# Minibinder design against bacterial translation initiation factor IF-3

Target sequence (IF-3, possibly only part of the protein): MEGGNHKVEKFTKGPRVNERITAAKVQLIDETGKNVGVIETFKALNMSRVKGLDLMQVSEREVPVCRIVDYSKYRYMKAKKNKGPKHVSTLKEIRFRPHTDDHDIEVKVGKAKKFLSMGDKVKVTIFFRGRENAFKTEGYKQMEKIKEILADVAKSESPPQLFGKRLIALFVKNK

Starting binder sequence: SEEDEDKRGFELLKADVVETFEKNIKNNKIMFASIVKEGKPTAEETRDFEAHVALNEQLIEDVRAAQ

Predicted structure:
């Protein structure tokens, strides 16, 4: 006579893989990192099987997140080195006002390009002074100019965000 | 040990999944900012943006909490 199954949950700490996934549906991320969306677990298993990969559960909700991945490769890649020798980069800040003229923009962006070439991240901040709320559109326009000037060497790491009287974007080197 | 290897591998997998959702949020924010530039977004466009961000943030939190 076999014992009950309800003891298993107390001690299972490792990831659920393939048939160990008990949920009826999963939030699936495929092997390329694309978010497929919510699908039935049976379909996700079939997709992984066709590709010769594993389906791994990475969250504990009723509809858990699951990734199609080569599981044995992940255990191996634990010794991986590209995972992030972070260059100890510094964050340099360059500040503008909404009405900064084009010559001043070129000078400051030139400094930004130098910082980026050295591997630093650059925070670009546009400051609104006093009651310059009407200049929000101008600030975004100026941020777009800066992005365009930097496009050959950098990309924005995140969209600009407005915080009180400052509009901020982060830039990192393309390559 | 095998448990240590599994735990390290799982943390790497979680980090990759989180990165996928963070990229989705980043892309969604870029798209919404573009909509704002062209004029006021509709109520529906705003709701979809906020819902997508909130969903991805919840998914990130859930993945980070997984053991």

All structures and outcomes here were predicted computationally, and none was verified by experiment.

## 1. Phe10Met and Lys37Val

Phe10Met and Lys37Val, both in the binder's first helix, were together expected to hurt relative to the starting design, which served as the first reference. Phe10 had rested against the target's Pro15 and Val58, while Lys37 had no consistent partner. The variant could not be placed reliably on the target. Trading a rigid ring for a flexible chain may have loosened the packing, but neither substitution was tried alone.

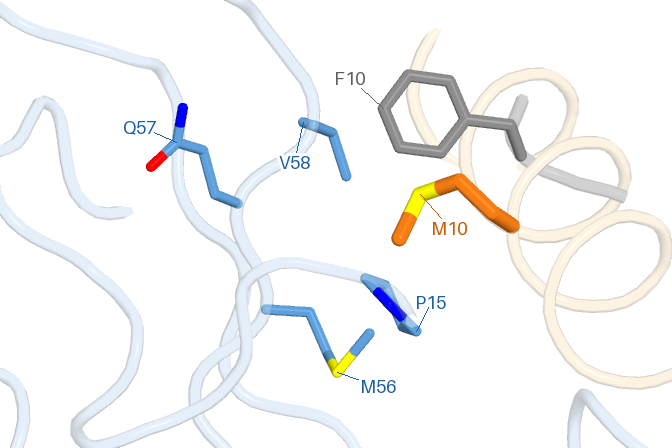
Phe10Met near the target's Pro15, Met56, Gln57 and Val58, with the old side chain in gray, the new one in orange and target residues in blue. These views use one predicted model apiece and draw its polar contacts as dashes; some don't hold up in repeat predictions, and the text doesn't count them.

## 2. Thr20Ala and Thr42Ser

The variant carrying Thr20Ala and Thr42Ser scored about level with the reference, which was retained. In the first helix, Thr20 had packed against the target's Ile29, whereas the smaller alanine only grazed Gly33. Position 42, in the loop between the helices, had no lasting contact in either form. Binder Lys23 picked up a contact with target Glu157. The threonine's packing on Ile29 therefore appeared dispensable or easily offset.

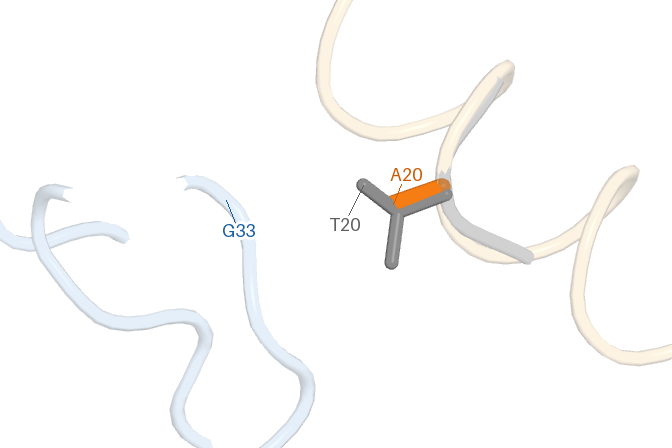
Thr20Ala beside target Gly33, with the old binder overlaid on the new pose.

## 3. Phe10Arg, Val17Ile, Thr20Ser and Ser34Lys

Combining Phe10Arg, Val17Ile, Thr20Ser and Ser34Lys in the first helix gave a variant that was inferior by the score, and no dependable binding mode emerged. In the reference, Phe10 had contacted the target's Pro15 and Val58, Val17 had met Val58 and Arg67, and Thr20 had met Ile29. Ser34 had no regular partner. A charged arginine is a poor chemical match for proline and valine, and isoleucine may have crowded the space at position 17, though no single cause could be assigned.

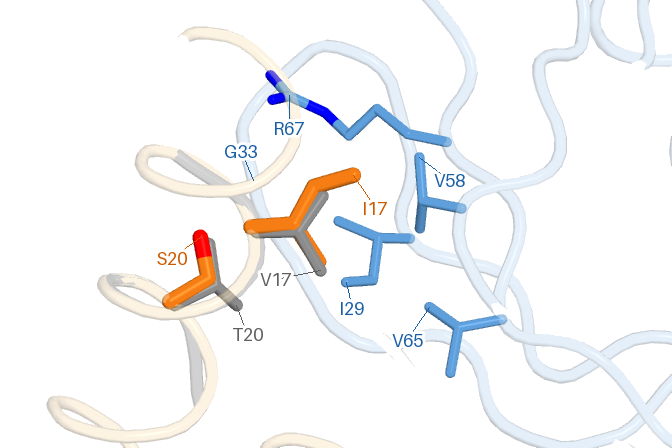
Val17Ile and Thr20Ser overlaid on the earlier pose, among target Ile29, Gly33, Val58, Val65 and Arg67.

## 4. Asp16Ser and Thr20Leu

Asp16Ser with Thr20Leu was expected to hurt, so the reference stood. Asp16, on the first helix, had formed a hydrogen bond with the target's Tyr74, and Thr20 had lain against Ile29. The variant's position on the target was uncertain. Serine is shorter than aspartate and uncharged, and leucine needs more room than threonine, so either could have been responsible.

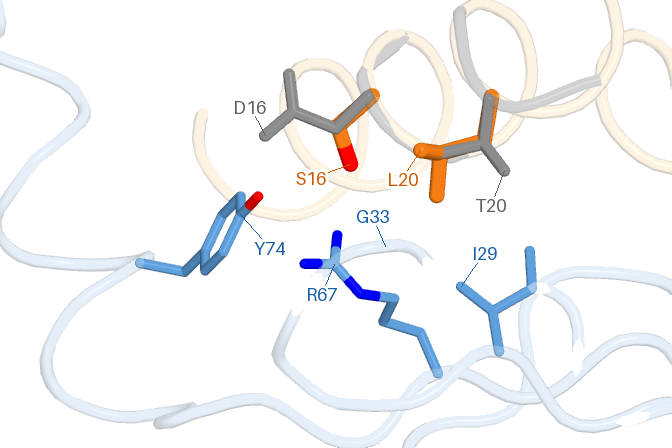
Thr20Leu and Asp16Ser overlaid on the earlier pose, near target Ile29, Gly33, Arg67 and Tyr74.

## 5. Thr20Ser

On its own, Thr20Ser made no appreciable difference and was not adopted. Removing the methyl group ended the packing against target Ile29, but the serine formed a hydrogen bond to the backbone of Gly33. Small side chains thus seemed acceptable here, which suggested that the loss in variant 3 involved its other substitutions.

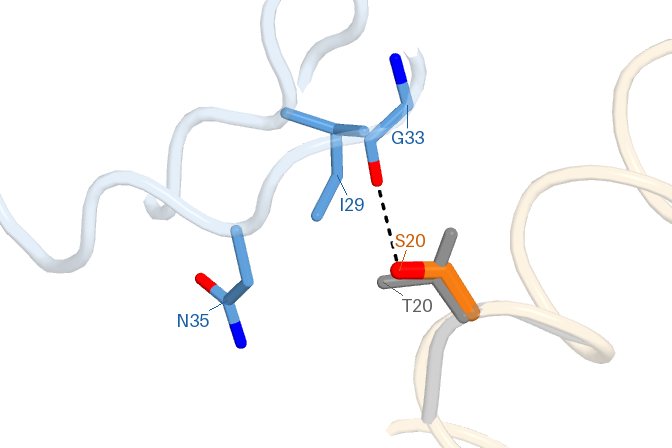
Thr20Ser near target Ile29, Gly33 and Asn35, with the old binder overlaid on the new pose.

## 6. Leu13Ile, Asn24Leu, Ile30Gln and Glu45Tyr

Leu13Ile, Asn24Leu, Ile30Gln and Glu45Tyr produced a variant that was superior by the score and became the reference. In the first helix, Ile13 kept the leucine's contacts with the target's Met56, Arg67 and Tyr74 and exchanged Val58 for Val69. Leu24 packed against Asn35, which the asparagine had only brushed. Positions 30 and 45 had lacked steady partners, but Gln30 now lightly touched target Ser89 and Leu91, and Tyr45, in the second helix, lay against Gln161.

The binder also shifted on the target. Its Asp16 traded the hydrogen bond with Tyr74 for a salt bridge with Arg67, and its Glu38 gained a salt bridge with Lys123 and packing against Ile168. The broader interface plausibly explained the gain, which could not be credited to any one substitution.

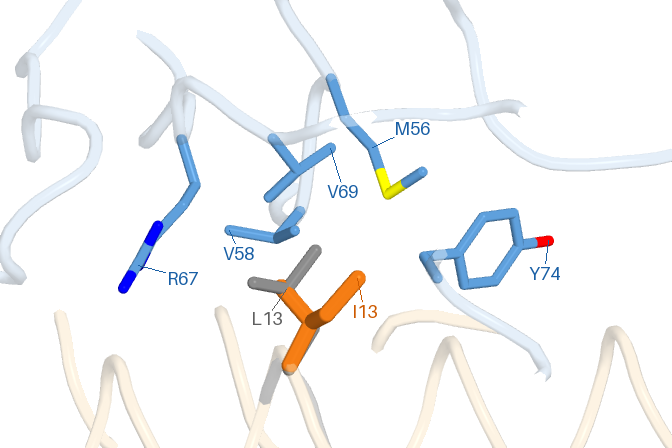
Leu13Ile among target Met56, Val58, Arg67, Val69 and Tyr74, with the old binder overlaid on the new pose.

## 7. Asp6Asn and Thr42Val

The score was essentially unmoved by Asp6Asn and Thr42Val, and neither was kept. Asp6, early in the first helix, had made a salt bridge with the target's Arg75 and a backbone hydrogen bond with Tyr74, whereas neutral asparagine scarcely reached Arg75. In the loop, valine lost the backbone hydrogen bond that Thr42 had made with target Gln161. The binder moved, and its Glu38 and Tyr45 stopped packing against Ile168 and Gln161. These losses did not explain the unchanged outcome.

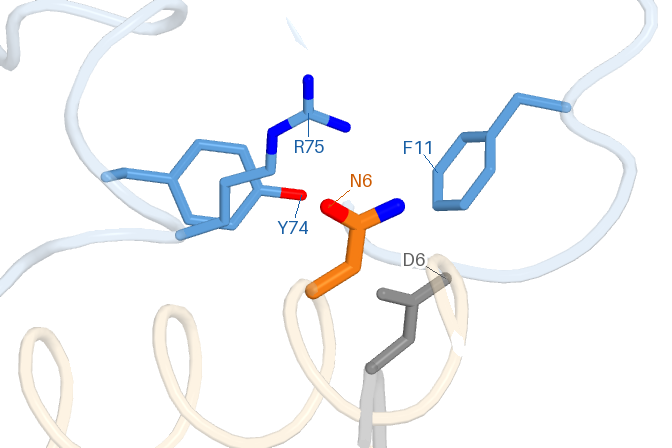
Asp6Asn near target Phe11, Tyr74 and Arg75.

## 8. Leu12Pro

Leu12Pro was expected to hurt severely. Leu12 had packed against the target's Ala79, and with proline the prediction settled on no convincing arrangement. Proline lacks the backbone amide hydrogen that a helix needs, so it probably distorted the first helix just where Ile13 and Asp16 faced the target.

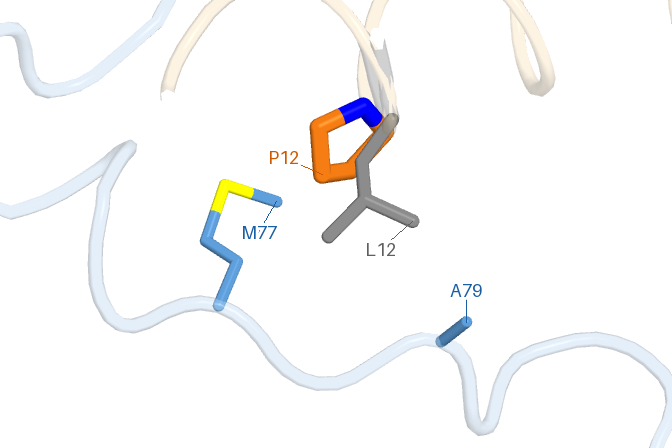
Leu12Pro overlaid on the earlier pose, beside target Met77 and Ala79.

## 9. Ile13Ala

By the score, Ile13Ala was far inferior to the reference. Ile13 had sat among the target's Met56, Arg67, Val69 and Tyr74, and the alanine variant had no well-defined placement. A lone methyl group presumably left this largely hydrophobic pocket underfilled, pointing to position 13 as an anchor.

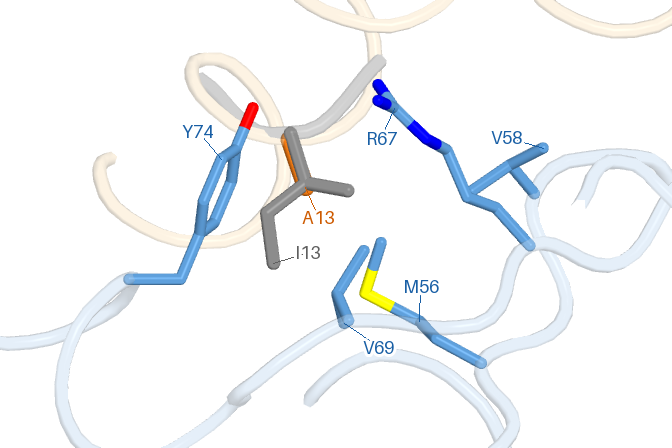
Ile13Ala among target Met56, Val58, Arg67, Val69 and Tyr74.

## 10. Leu59Ile

Leu59Ile, in the second helix, was expected to hurt and was discarded. Leucine had packed against the target's Gln27 and Val65, but isoleucine only skimmed Arg61 and Val65. Binder Ile13 and Lys14 gained packing with target Tyr71 and Val58, respectively, while Glu38 lost its packing on Ile168. The two side chains are isomers, so shape was the likely issue: branching nearer the backbone seemed to fit this surface less well.

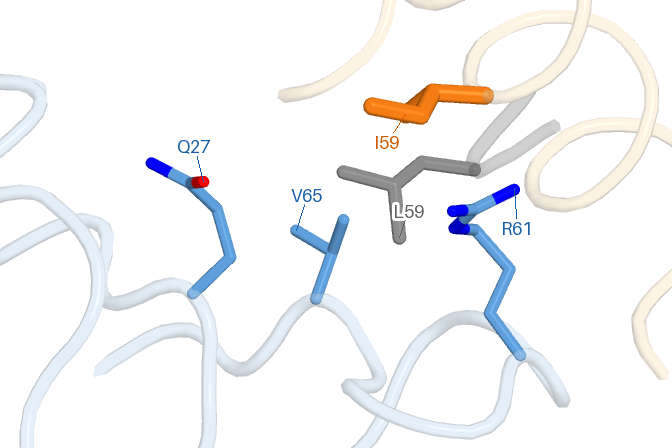
Leu59Ile near target Gln27, Arg61 and Val65.

## 11. Glu5Met, Lys14Gln, Glu38Pro and Ala66His

A variant with Glu5Met, Lys14Gln, Glu38Pro and Ala66His proved inferior by the score and could not be docked with confidence. Three of the original residues had made only glancing contacts: Glu5 with target Arg75 and Tyr76, Lys14 with Val58, and Ala66, at the binder's tail, with Val58 and Ser59. Glu38, late in the first helix, had formed salt bridges with Lys123 and Arg166 and packed on Ile168, despite lying near the like-charged Glu93. Proline removed that charge and may have disturbed the helix, making it the likeliest cause, although it was not isolated.

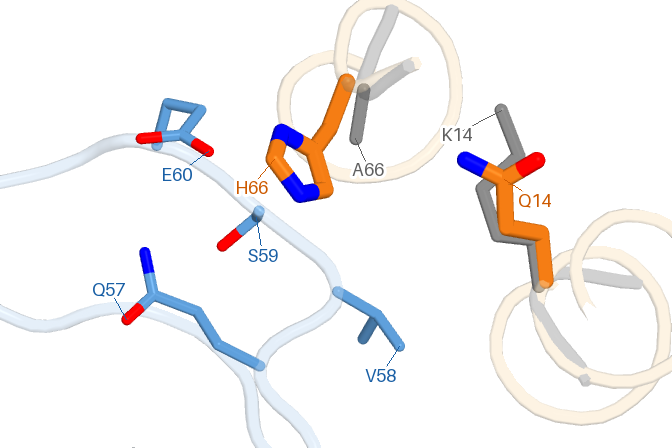
Ala66His and Lys14Gln overlaid on the earlier pose, near target Gln57, Val58, Ser59 and Glu60.

## 12. Ile13Tyr

Ile13Tyr scored far below the reference. The isoleucine's fit among target Met56, Arg67, Val69 and Tyr74 gave way to an unresolved binding mode. Tyrosine's ring and hydroxyl were probably too bulky or too polar for the pocket. Together with the alanine result, this suggested a need for a medium-sized aliphatic side chain.

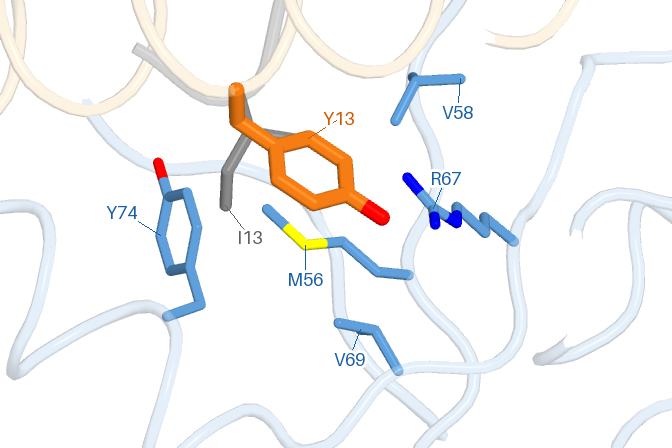
Ile13Tyr among target Met56, Val58, Arg67, Val69 and Tyr74.

## 13. Asp16Lys

The charge reversal Asp16Lys was expected to hurt. Asp16 had formed salt bridges with the target's Arg67 and Lys81, and no trustworthy complex was obtained with lysine. A positive side chain would forfeit both bridges and probably be repelled. Variant 4, which also removed this carboxylate, was consistent with a preference for an acid here.

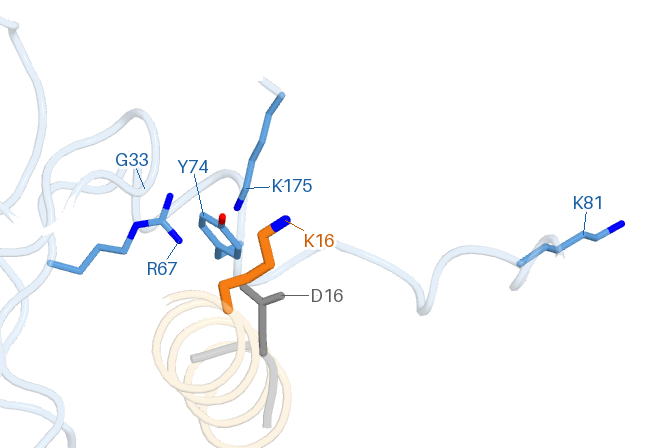
Asp16Lys near target Gly33, Arg67, Tyr74, Lys81 and Lys175.

## 14. Leu24Ser

Leu24Ser was far superior by the score and took over as the reference. Leucine, midway along the first helix, had packed against the target's Asn35, while serine only brushed Glu157. The new interactions arose further along the helix, where binder Asn27 packed against and hydrogen-bonded to Glu157, and Gln30 hydrogen-bonded to Lys121. A small polar residue may have let the helix settle against these polar partners. Variant 6 might therefore have improved in spite of its leucine.

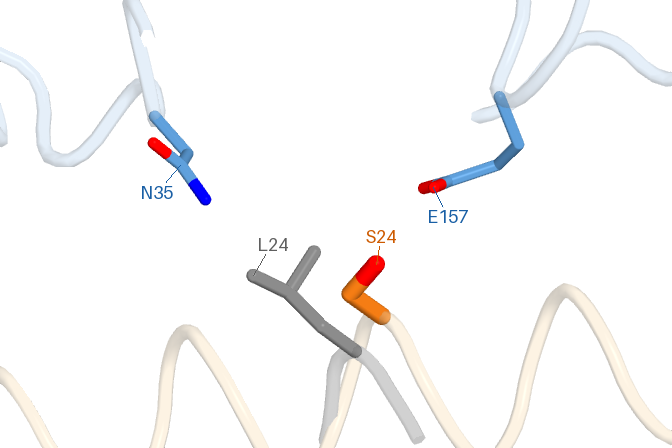
Leu24Ser near target Asn35 and Glu157.

## 15. Arg8Gln and Gly9Ala

Arg8Gln and Gly9Ala, early in the first helix, were expected to help, and both entered the reference. Arg8 had made slight contact with the target's Arg75 and Met77, whereas glutamine hydrogen-bonded to the backbone of Tyr74, Arg75 and Met77. Gly9 had hardly touched Tyr74 and Arg75, but alanine packed against both and against Tyr71. Binder Glu5 replaced Glu2 in a salt bridge with Arg75 and packed on Arg75 and Tyr76, while Phe10 left Pro15 and Val58.

Removing a positive charge near Arg75, filling a small gap and stabilizing the helix with alanine could all have contributed, since the substitutions were not separated.

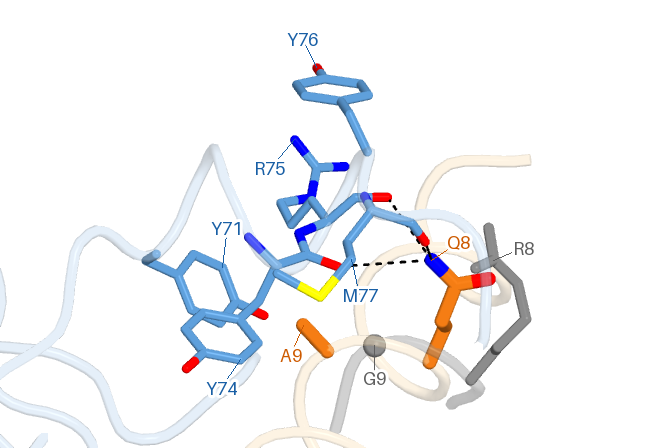
Arg8Gln and Gly9Ala beside target Tyr71, Tyr74, Arg75, Tyr76 and Met77.

## 16. Lys29Tyr

With Lys29Tyr, the design was inferior by the score. Neither side chain at this first-helix position held a steady contact with the target, yet the binder shifted. Its Gln8 lost the hydrogen bond to the backbone of target Tyr74, its Asp16 and Thr20 lost hydrogen bonds with Lys175, and its Phe10 regained Val58. The lost bonds might account for the decline, but the contacts did not show why tyrosine moved the binder.

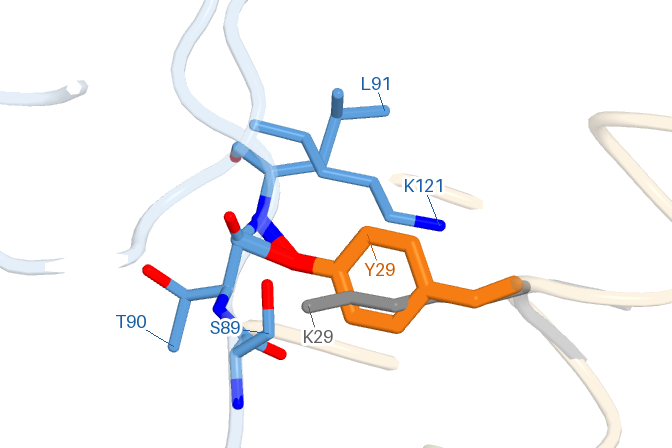
Lys29Tyr near target Ser89, Thr90, Leu91 and Lys121, with the old binder overlaid on the new pose.

## 17. Ala9Val

Ala9Val was expected to hurt, and alanine was retained. Valine packed against the same target residues, Tyr71, Tyr74 and Arg75, but its neighbors suffered. Binder Glu5 lost its packing on Tyr76, Asp6 its packing on Pro15, and Gln8 its hydrogen bond to the Tyr74 backbone, although Phe10 returned to Pro15 and Val58. The extra bulk probably nudged this end of the helix out of its close fit.

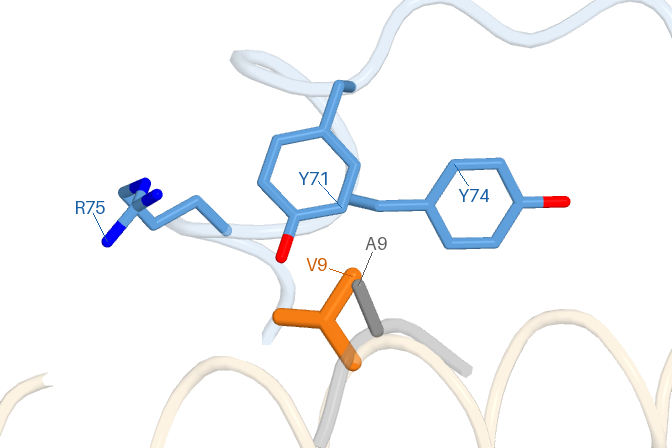
Ala9Val against target Tyr71, Tyr74 and Arg75.

## Final design

The best design was variant 15, which differed from the start by Arg8Gln, Gly9Ala, Leu13Ile, Asn24Ser, Ile30Gln and Glu45Tyr. It was far superior to the starting design by the score, and its interface was predicted with confidence.

Final sequence: SEEDEDKQAFELIKADVVETFEKSIKNNKQMFASIVKEGKPTAEYTRDFEAHVALNEQLIEDVRAAQ

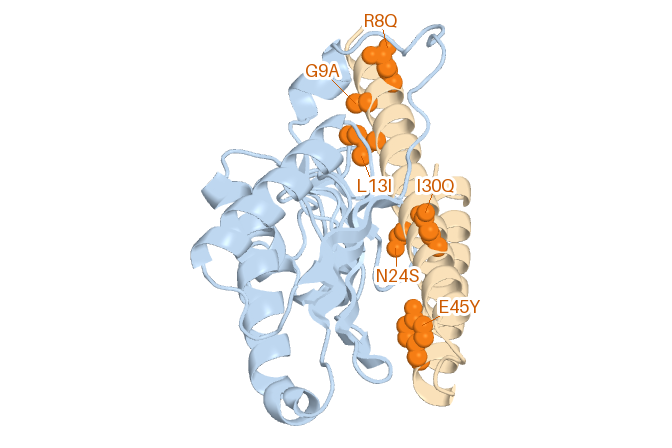
The final complex, with the target in pale blue, the binder in pale orange and side chains that differ from the start as orange spheres.

## What the predictions favored

The predictions favored a long first helix anchored by a medium-sized aliphatic residue at position 13, where isoleucine ended up among the target's Met56, Val58, Arg67, Val69, Tyr71 and Tyr74. Binder Val17, Phe21, Leu59 and Val63 extended the packing across target Gln27, Ile29, Val58 and Val65, and Met31 and Ile35 covered Ile168.

Around this core, the best model placed binder acids against basic target residues: Glu5 and Asp6 at Arg75, Asp16 at Arg67 and Lys175, Glu38 at Lys123 and Arg166, and Asp62 at Arg61. Asp16 had the most direct support, while Asp6 appeared replaceable. Gln8 and Ala9 together suited the target's Tyr71–Met77 stretch. A small polar residue was favored at position 24, with Ser24 finally hydrogen-bonding to Glu157, and Asn27 and Gln30 to Lys121. Position 20 tolerated small side chains.

The predictions argued against proline within the first helix, alanine or tyrosine at 13, a positive charge at 16, valine at 9, leucine at 24, tyrosine at 29 and isoleucine at 59.